Side chain edits in a minibinder against a bacterial exonuclease domain

The target was a bacterial exonuclease domain-containing protein.

Target sequence: MSSLTHYLVIDLEATCSDDPSFPRDEMEIIEVGAVLVDAGTLRPAAELQCFVRPIRHPRLSAFCMRLTSIRQADVDAAPRFPAAAARLRELVRGRQALFCSWGGYDKRQLERDARRHGVALPFGGDHLNLKRAFARRLGAERELGVGQALRRVGLSFQGTQHRAIDDARNIARLLPHALGLEPHPAGVPGSPAVTGPPAASPGPPAPPAPRGAR

Starting binder sequence: DEEEELEDELDFFEKYANDKDTVRSMLKQLEAFLESIANRPSSSSSRSLRDELYELFRDAKDELRQ

The two are predicted to dock like this:
Amino acid sequence: MSSLTHYLVIDLEATCSDDPSFPRDEMEIIEVGAVLVDAGTLRPAAELQCFVRPIRHPRLSAFCMRLTSIRQADVDAAPRFPAAAARLRELVRGRQALFCSWGGYDKRQLERDARRHGVALPFGGDHLNLKRAFARRLGAERELGVGQALRRVGLSFQGTQHRAIDDARNIARLLPHALGLEPHPAGVPGSPAVTGPPAASPGPPAPPAPRGAR
Amino acid sequence: DEEEELEDELDFFEKYANDKDTVRSMLKQLEAFLESIANRPSSSSSRSLRDELYELFRDAKDELRQ
Repeated sequence: MSSLTHYLVIDLEATCSDDPSFPRDEMEIIEVGAVLVDAGTLRPAAELQCFVRPIRHPRLSAFCMRLTSIRQADVDAAPRFPAAAARLRELVRGRQALFCSWGGYDKRQLERDARRHGVALPFGGDHLNLKRAFARRLGAERELGVGQALRRVGLSFQGTQHRAIDDARNIARLLPHALGLEPHPAGVPGSPAVTGPPAASPGPPAPPAPRGAR
Repeated sequence: DEEEELEDELDFFEKYANDKDTVRSMLKQLEAFLESIANRPSSSSSRSLRDELYELFRDAKDELRQ
């Protein structure tokens, strides 16, 4: 039986407003962040970031711009949703990718925009809710936000919160923990640079700051 | 249907409510939503989600007052 080759982690930013009269079902995607993760190694293989031009509510609210750090010029210069869907299709071409997100919102929002624009999403109907999987893995009473989940596993958020690509990158760091698996070591047996024991932590951190011996 | 609406509100708030200024802005919208459903009949399946939203609202308000 053909098996999954990749996890496709998607995070979205959408038009939003703190005006109570703004209809939530009229929210539109304005940024897509995606990280393709190799299912065998559990390491990132490719990324996609793109802005998307909204059509129903083309002017971003002040709330949305503060929350996401996305500027009006970013979305005004962007293609509409069908171009983002096409880029997601290119990202997963030739792969058996499972769509994943932190929670159910991103799935529902993708489906809403796909219907609005009359396009098909480039992945099947299957979806992995990593927020729920992570909570079940830990036996947690409550589901956790990305920041809380990162701290629970000894990590901290890297990059800018509420930018779709940075959120997707951090969710991808949580993916092995949600599955109860360790990322495959980068090296192979016989590689001098990689390992000691196979049970070692994830790969080394970024190069350290300048050494104090200088 | 109402369950989806309630899940959307929960997911949205938890996705974006990561600092006090953002929480402050979003509580106004959550309060308006809760007022909009206050007099609706609820199904047994949506009742726990409603309770979860009210708890979220109360907890977020308490955190802002600290």

All structures and changes in binding described here came from computation, and none was measured.

The first variant changed the binder's K to Y at position 15 and A to I at position 32, and predicted affinity stayed about the same. In the first helix, K15 had formed salt bridges with target D11 and D106, hydrogen bonded to the backbone of target L12 and rested against target Y105. In a shifted pose, the tyrosine instead hydrogen bonded to target E13, H162 and D167, so one polar network may have made up for the other. I32, like the alanine, lay against target P20. The starting design was kept.

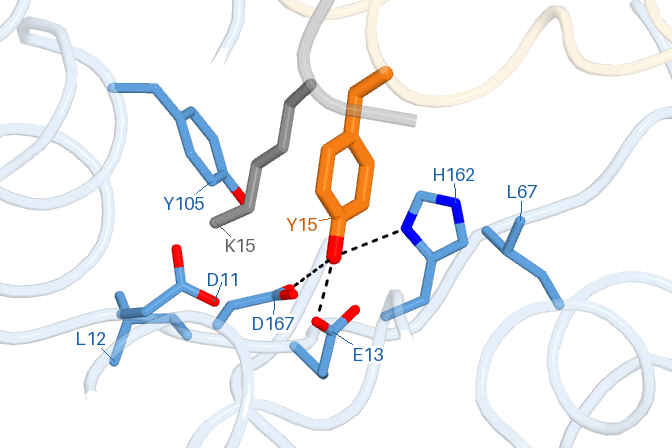
K to Y at position 15 near target D11, E13, H162 and D167, with the old side chain gray, the new one orange and target residues blue. These views use one predicted model apiece and draw its polar contacts as dashes; the discussion ignores those that don't recur across predictions.

Changing D to Y at position 8 and E to Q at position 55 was neither favored nor disfavored by the calculation. Binder D8 had paired with target R108 and R112, whereas the tyrosine lay along R112 and hydrogen bonded to it, perhaps offsetting the lost charge. In the third helix, Q55 gave up the glutamate's salt bridge to target R142. Neither edit was retained.

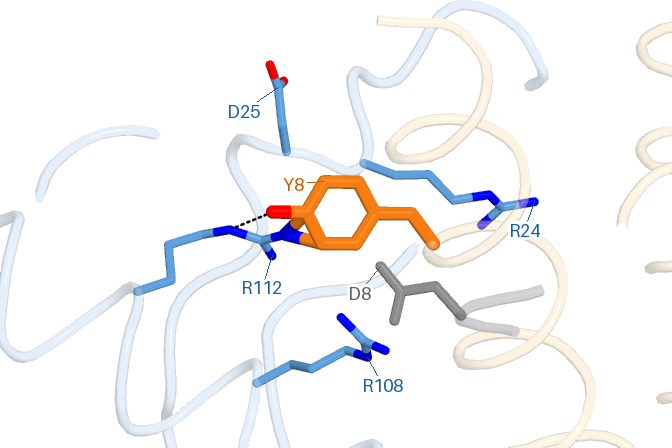
D to Y at position 8, with target R108 and R112.

With Y to L at position 16 and M to T at position 26, predicted binding was essentially unchanged. Binder Y16 had hydrogen bonded to target E13 and touched L67 and H162. The pose moved, and the leucine met target D18 and F63, while T26 lost the methionine's contact with F63. A new salt bridge from binder E52 to target K131 may have helped balance the losses. The starting design remained the best so far.

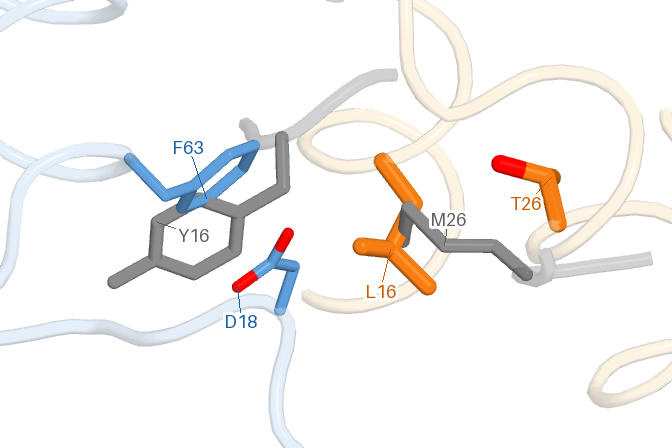
Y to L at position 16 and M to T at position 26 near target D18 and F63, with the old binder laid onto the new pose.

The next variant, E to Y at position 7 and K to L at position 15, was expected to reduce affinity. It could not be placed reliably on the target. The edits removed the charges that had paired binder E7 with target R108 and binder K15 with target D11 and D106. Leucine offers those aspartates neither charge nor hydrogen bonds, a plausible cause, although either edit could have been responsible.

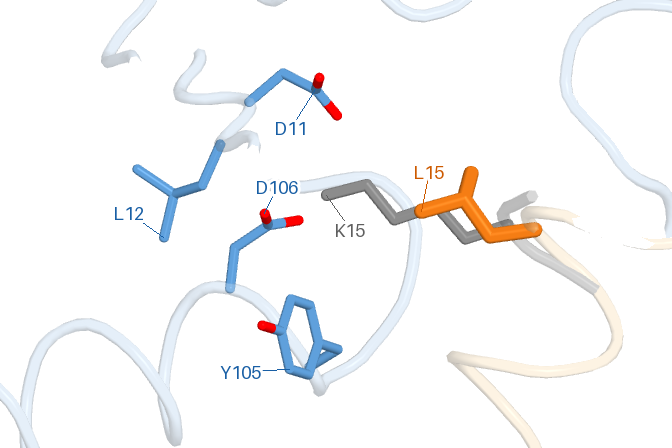
K to L at position 15, with target D11, L12, Y105 and D106.

In the second helix, K to L at position 28 and A to N at position 32 left predicted affinity much as it was. Binder K28 had only grazed target D18 and P20, and the leucine settled against P20 as N32 drew away from it. One nonpolar contact with the proline seems to have replaced another, and the edits were set aside.

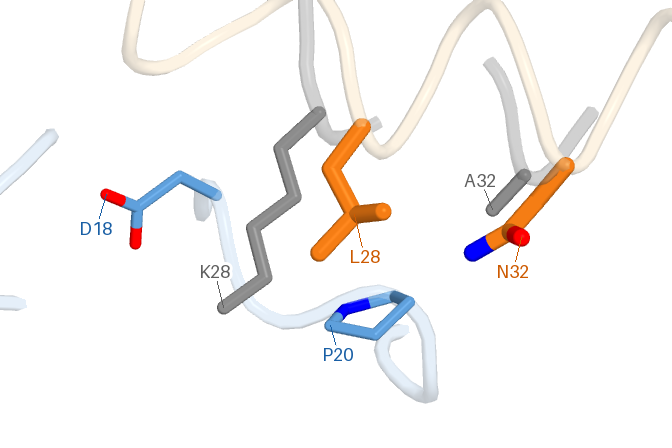
K to L at position 28 and A to N at position 32, with target D18 and P20.

Replacing E with D at position 9 and E with F at position 14 was predicted to impair binding. No dependable pose emerged. Binder E9 had lain along target R24 in a salt bridge, which the shorter aspartate may have struggled to reach. Binder E14 had only brushed target K131, but a contribution from the bulky phenylalanine could not be excluded.

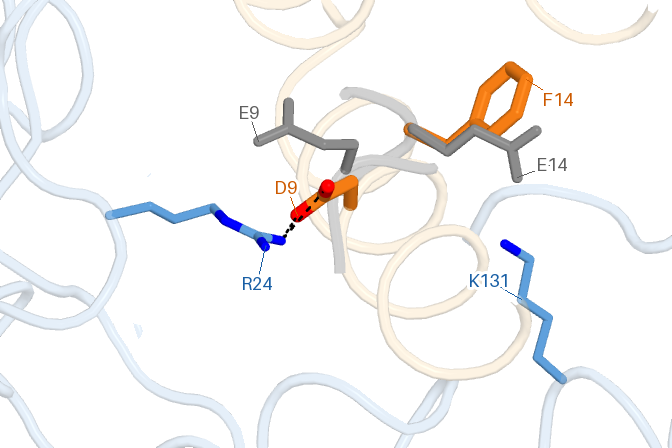
E to D at position 9 and E to F at position 14, with target R24 and K131.

Predicted affinity decreased with E to K at position 14 and K to Q at position 15. Again the binder's placement was uncertain. Glutamine could not preserve the salt bridges to target D11 and D106, and may have been too short to reach the alternative partners that tyrosine had found. The new lysine might also have been repelled by target K131.

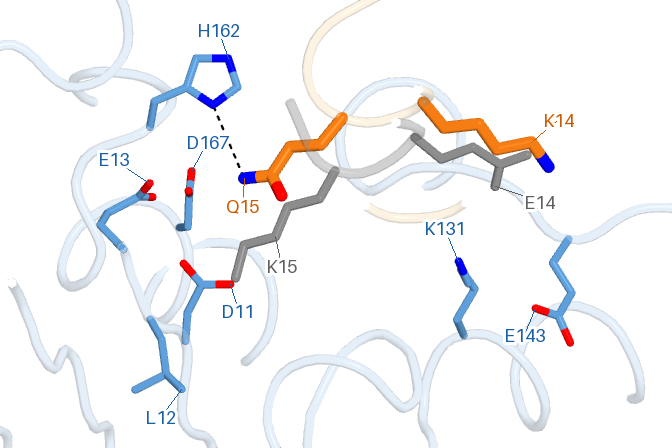
E to K at position 14 and K to Q at position 15, with target D11, E13, K131 and H162.

A variant with F to P at position 12 and E to V at position 55 was strongly disfavored by the calculation. It yielded no trustworthy complex. Binder F12 had nestled against target C16, R24 and M27, and proline both removes that ring and tends to break a helix. It was the likelier cause, since the salt bridge from position 55 to target R142 had been lost earlier with little apparent cost.

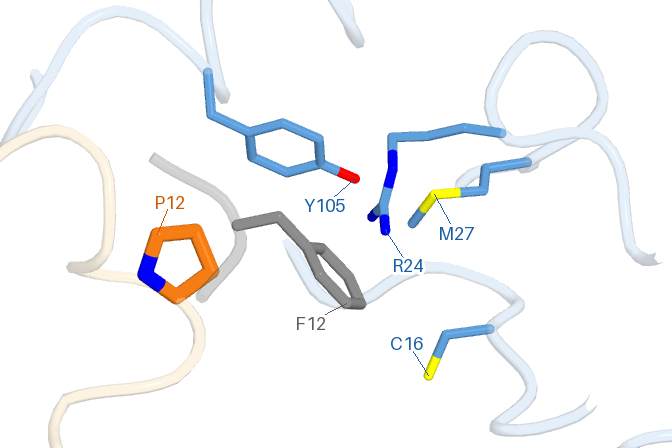
F to P at position 12 near target C16, R24 and M27, with the variant laid onto the earlier design's pose.

The edits D to L at position 11 and S to I at position 25 were expected to enhance affinity. Binder D11 had formed a salt bridge with target R108 and a hydrogen bond to the backbone of target Y105. In a shifted pose, the leucine fitted against target G104, Y105 and R108, while I25 kept the serine's contact with target F63 but not with D18. Aromatic rings and the hydrocarbon stem of arginine suit nonpolar partners, which may explain the gain, though neither edit was tested alone. Both were carried forward in what became the best design so far.

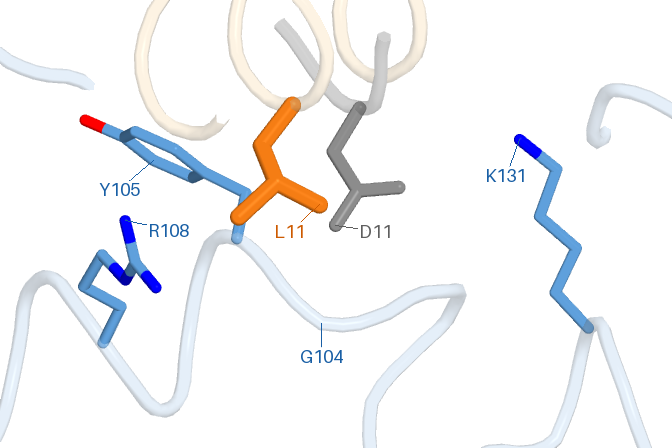
D to L at position 11, with target G104, Y105 and R108.

On that background, L to F at position 11 and F to Y at position 12 were predicted to impair binding. Binder F11 touched the same target residues as the leucine. Y12 stayed against target C16, R24 and M27 but lost a contact with F63, and binder Y16 lost its hydrogen bond to target E13. The larger side chains may have fitted less well, and both were dropped.

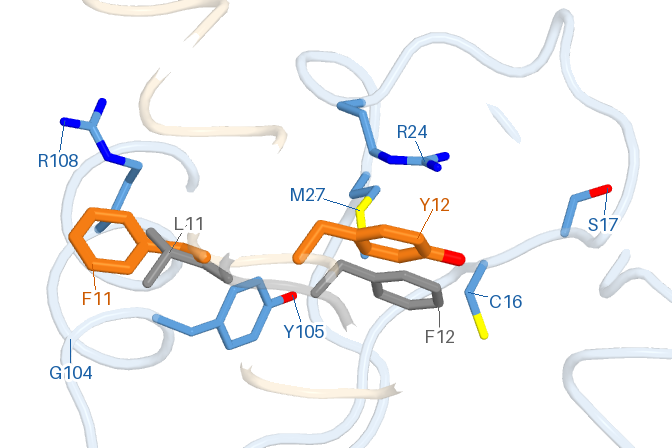
L to F at position 11 and F to Y at position 12, with target C16, R24, M27, Y105 and R108.

The calculation disfavored E to W at position 14 combined with I to T at position 25. The tryptophan only skimmed target K131, R142 and A213, adding little to the glutamate's faint contact. The threonine still met target F63, though with less nonpolar surface than isoleucine. The contacts did not clearly explain the decline.

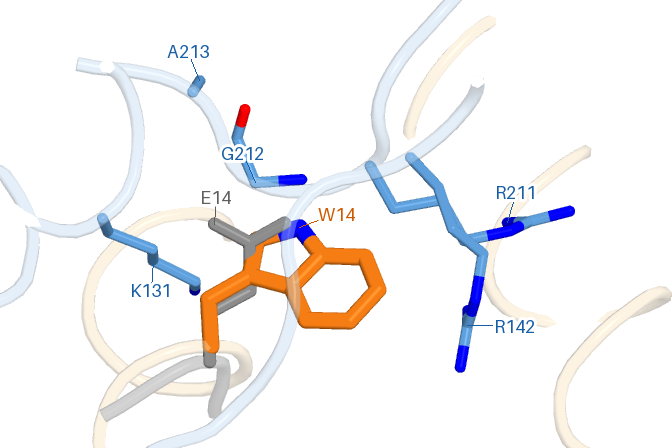
E to W at position 14, with target K131, R142 and A213.

Changing N to S at position 18 and F to Y at position 57 made no appreciable difference to predicted affinity. In the loop after the binder's first helix, the serine hydrogen bonded to target H162, which the asparagine had only lightly touched in the best design so far. Position 57 stayed out of regular contact with the target. This variant was not adopted.

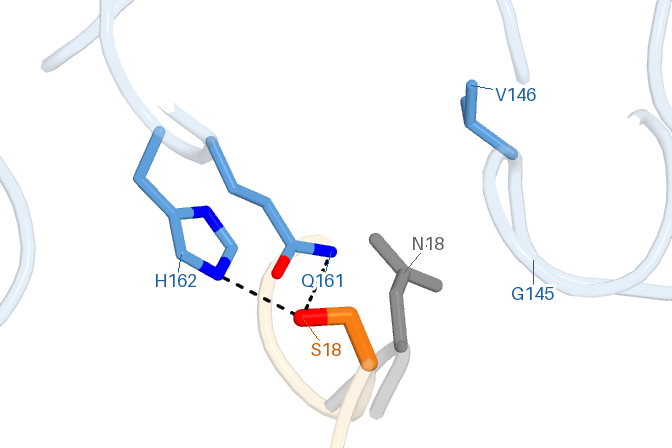
N to S at position 18, with target G145, V146 and H162.

Predicted affinity increased with E to Q at position 14 and M to F at position 26. Binder Q14 remained at the fringe of target K131. Where M26 had by now only grazed target F63, the phenylalanine lay against S17, D18 and F63. The pose shifted, and binder Y16 traded its hydrogen bond to target E13 for contacts with C16, M27 and Y105. Fuller packing around the new ring was a reasonable explanation, although its effect was not isolated. Both edits joined the best design so far.

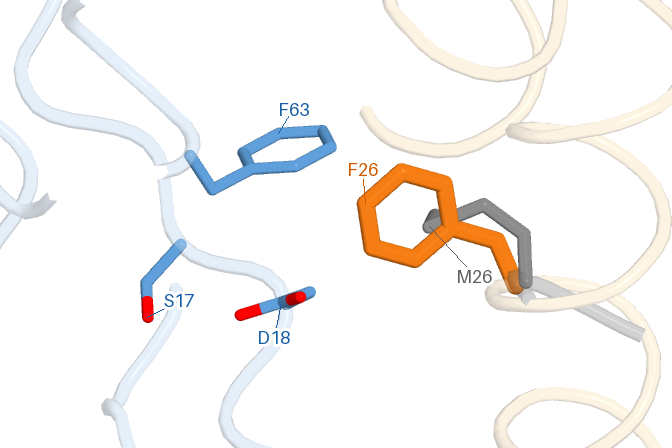
M to F at position 26 near target S17, D18 and F63, with the old binder laid onto the new pose.

Next, K to I at position 15 and Q to H at position 29 were expected to reduce affinity sharply. The binder could no longer be positioned with confidence. Isoleucine removed the lysine's salt bridges to target D11 and D106 without offering polar groups in return. Binder Q29 had hydrogen bonded to target R24 and the backbone of target D18, a geometry that histidine might not match. Either loss could have mattered.

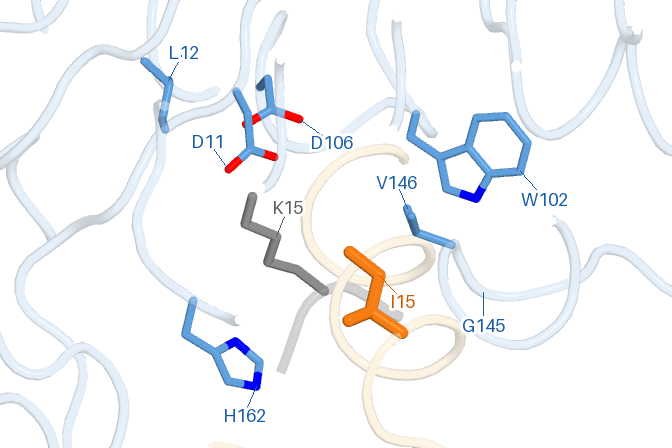
K to I at position 15 near target D11, L12 and D106, with the variant laid onto the earlier design's pose.

The pair E to L at position 7 and N to S at position 18 was predicted to improve binding. Binder L7 lay along target R108 in place of the salt bridge, S18 hydrogen bonded to target H162, and binder Y16 gained a hydrogen bond to the backbone of target A14. The serine had brought no evident gain earlier, which hinted that the leucine mattered more, but the background and partner edit had differed. Both edits were kept.

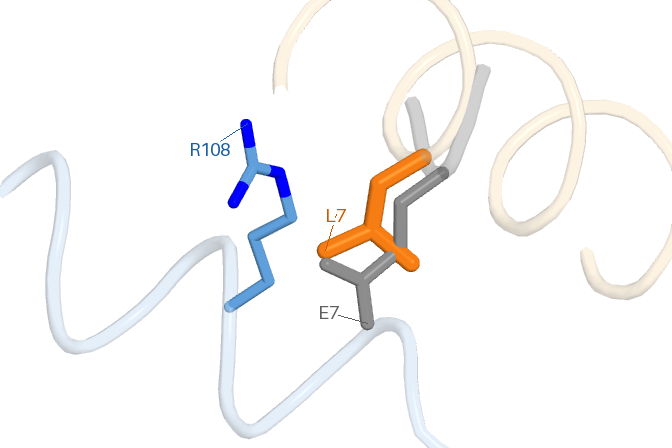
E to L at position 7, with target R108.

Swapping D for E at position 59 and R for E at position 65 had little effect on predicted binding. Binder D59 had formed a salt bridge with target R142, and the glutamate kept the contact without that bridge. Position 65 had no lasting target contact in either form. Neither edit was taken up.

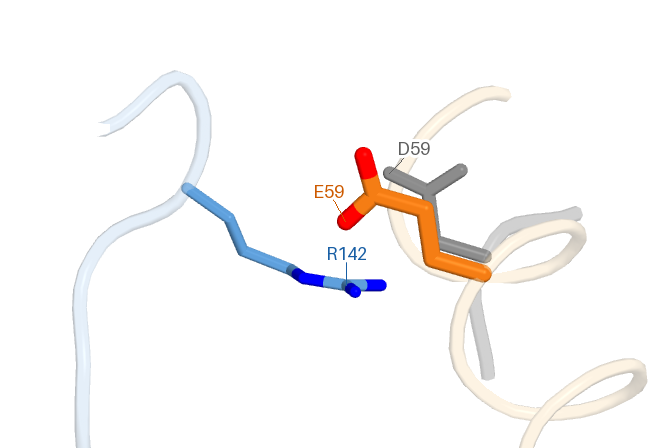
D to E at position 59, with target R142.

The best design overall thus carried L7, L11, Q14, S18, I25 and F26. It was strongly favored over the start by the calculation, and its interface was predicted with confidence.

Final binder sequence: DEEEELLDELLFFQKYASDKDTVRIFLKQLEAFLESIANRPSSSSSRSLRDELYELFRDAKDELRQ

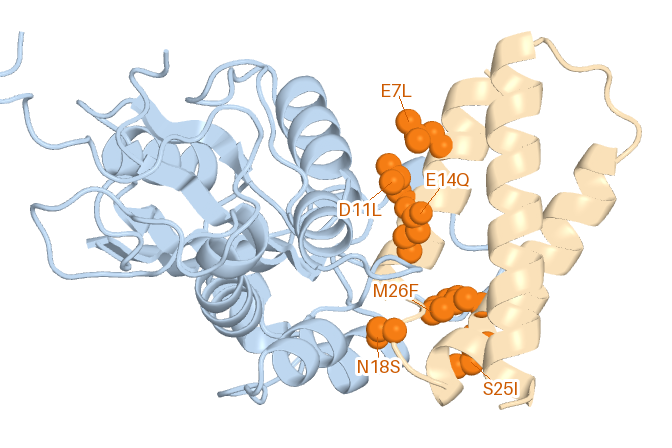
The final complex, with the target pale blue, the binder pale orange and side chains that differ from the start as orange spheres.

For this target, the predictions favor nonpolar packing around a few well-placed polar groups, bearing in mind that every edit was tested in a pair. On the binder's first helix, they favor leucines at 7 and 11 against target R108, with L11 also covering G104 and Y105. Phenylalanine at 12 suits target R24 and M27, and tyrosine at 16 suits target C16, M27, L67 and Y105. On the second helix, they favor isoleucine at 25 and phenylalanine at 26 by the target surface formed by S17, D18 and F63.

Among the polar positions, the predictions support keeping binder K15 for target D11 and D106, E9 for target R24, and Q29 for target D18 and R24. Binder D8 pairs with target R108 and R112, and S18 hydrogen bonds to target H162, though both positions tolerated other side chains, as did the third helix's contacts with target R142. The predictions argue against proline at 12, against leucine, isoleucine or glutamine at 15 and, more tentatively, against a shorter acid at 9, extra bulk at 11 and 12, and large aromatics or lysine at 14.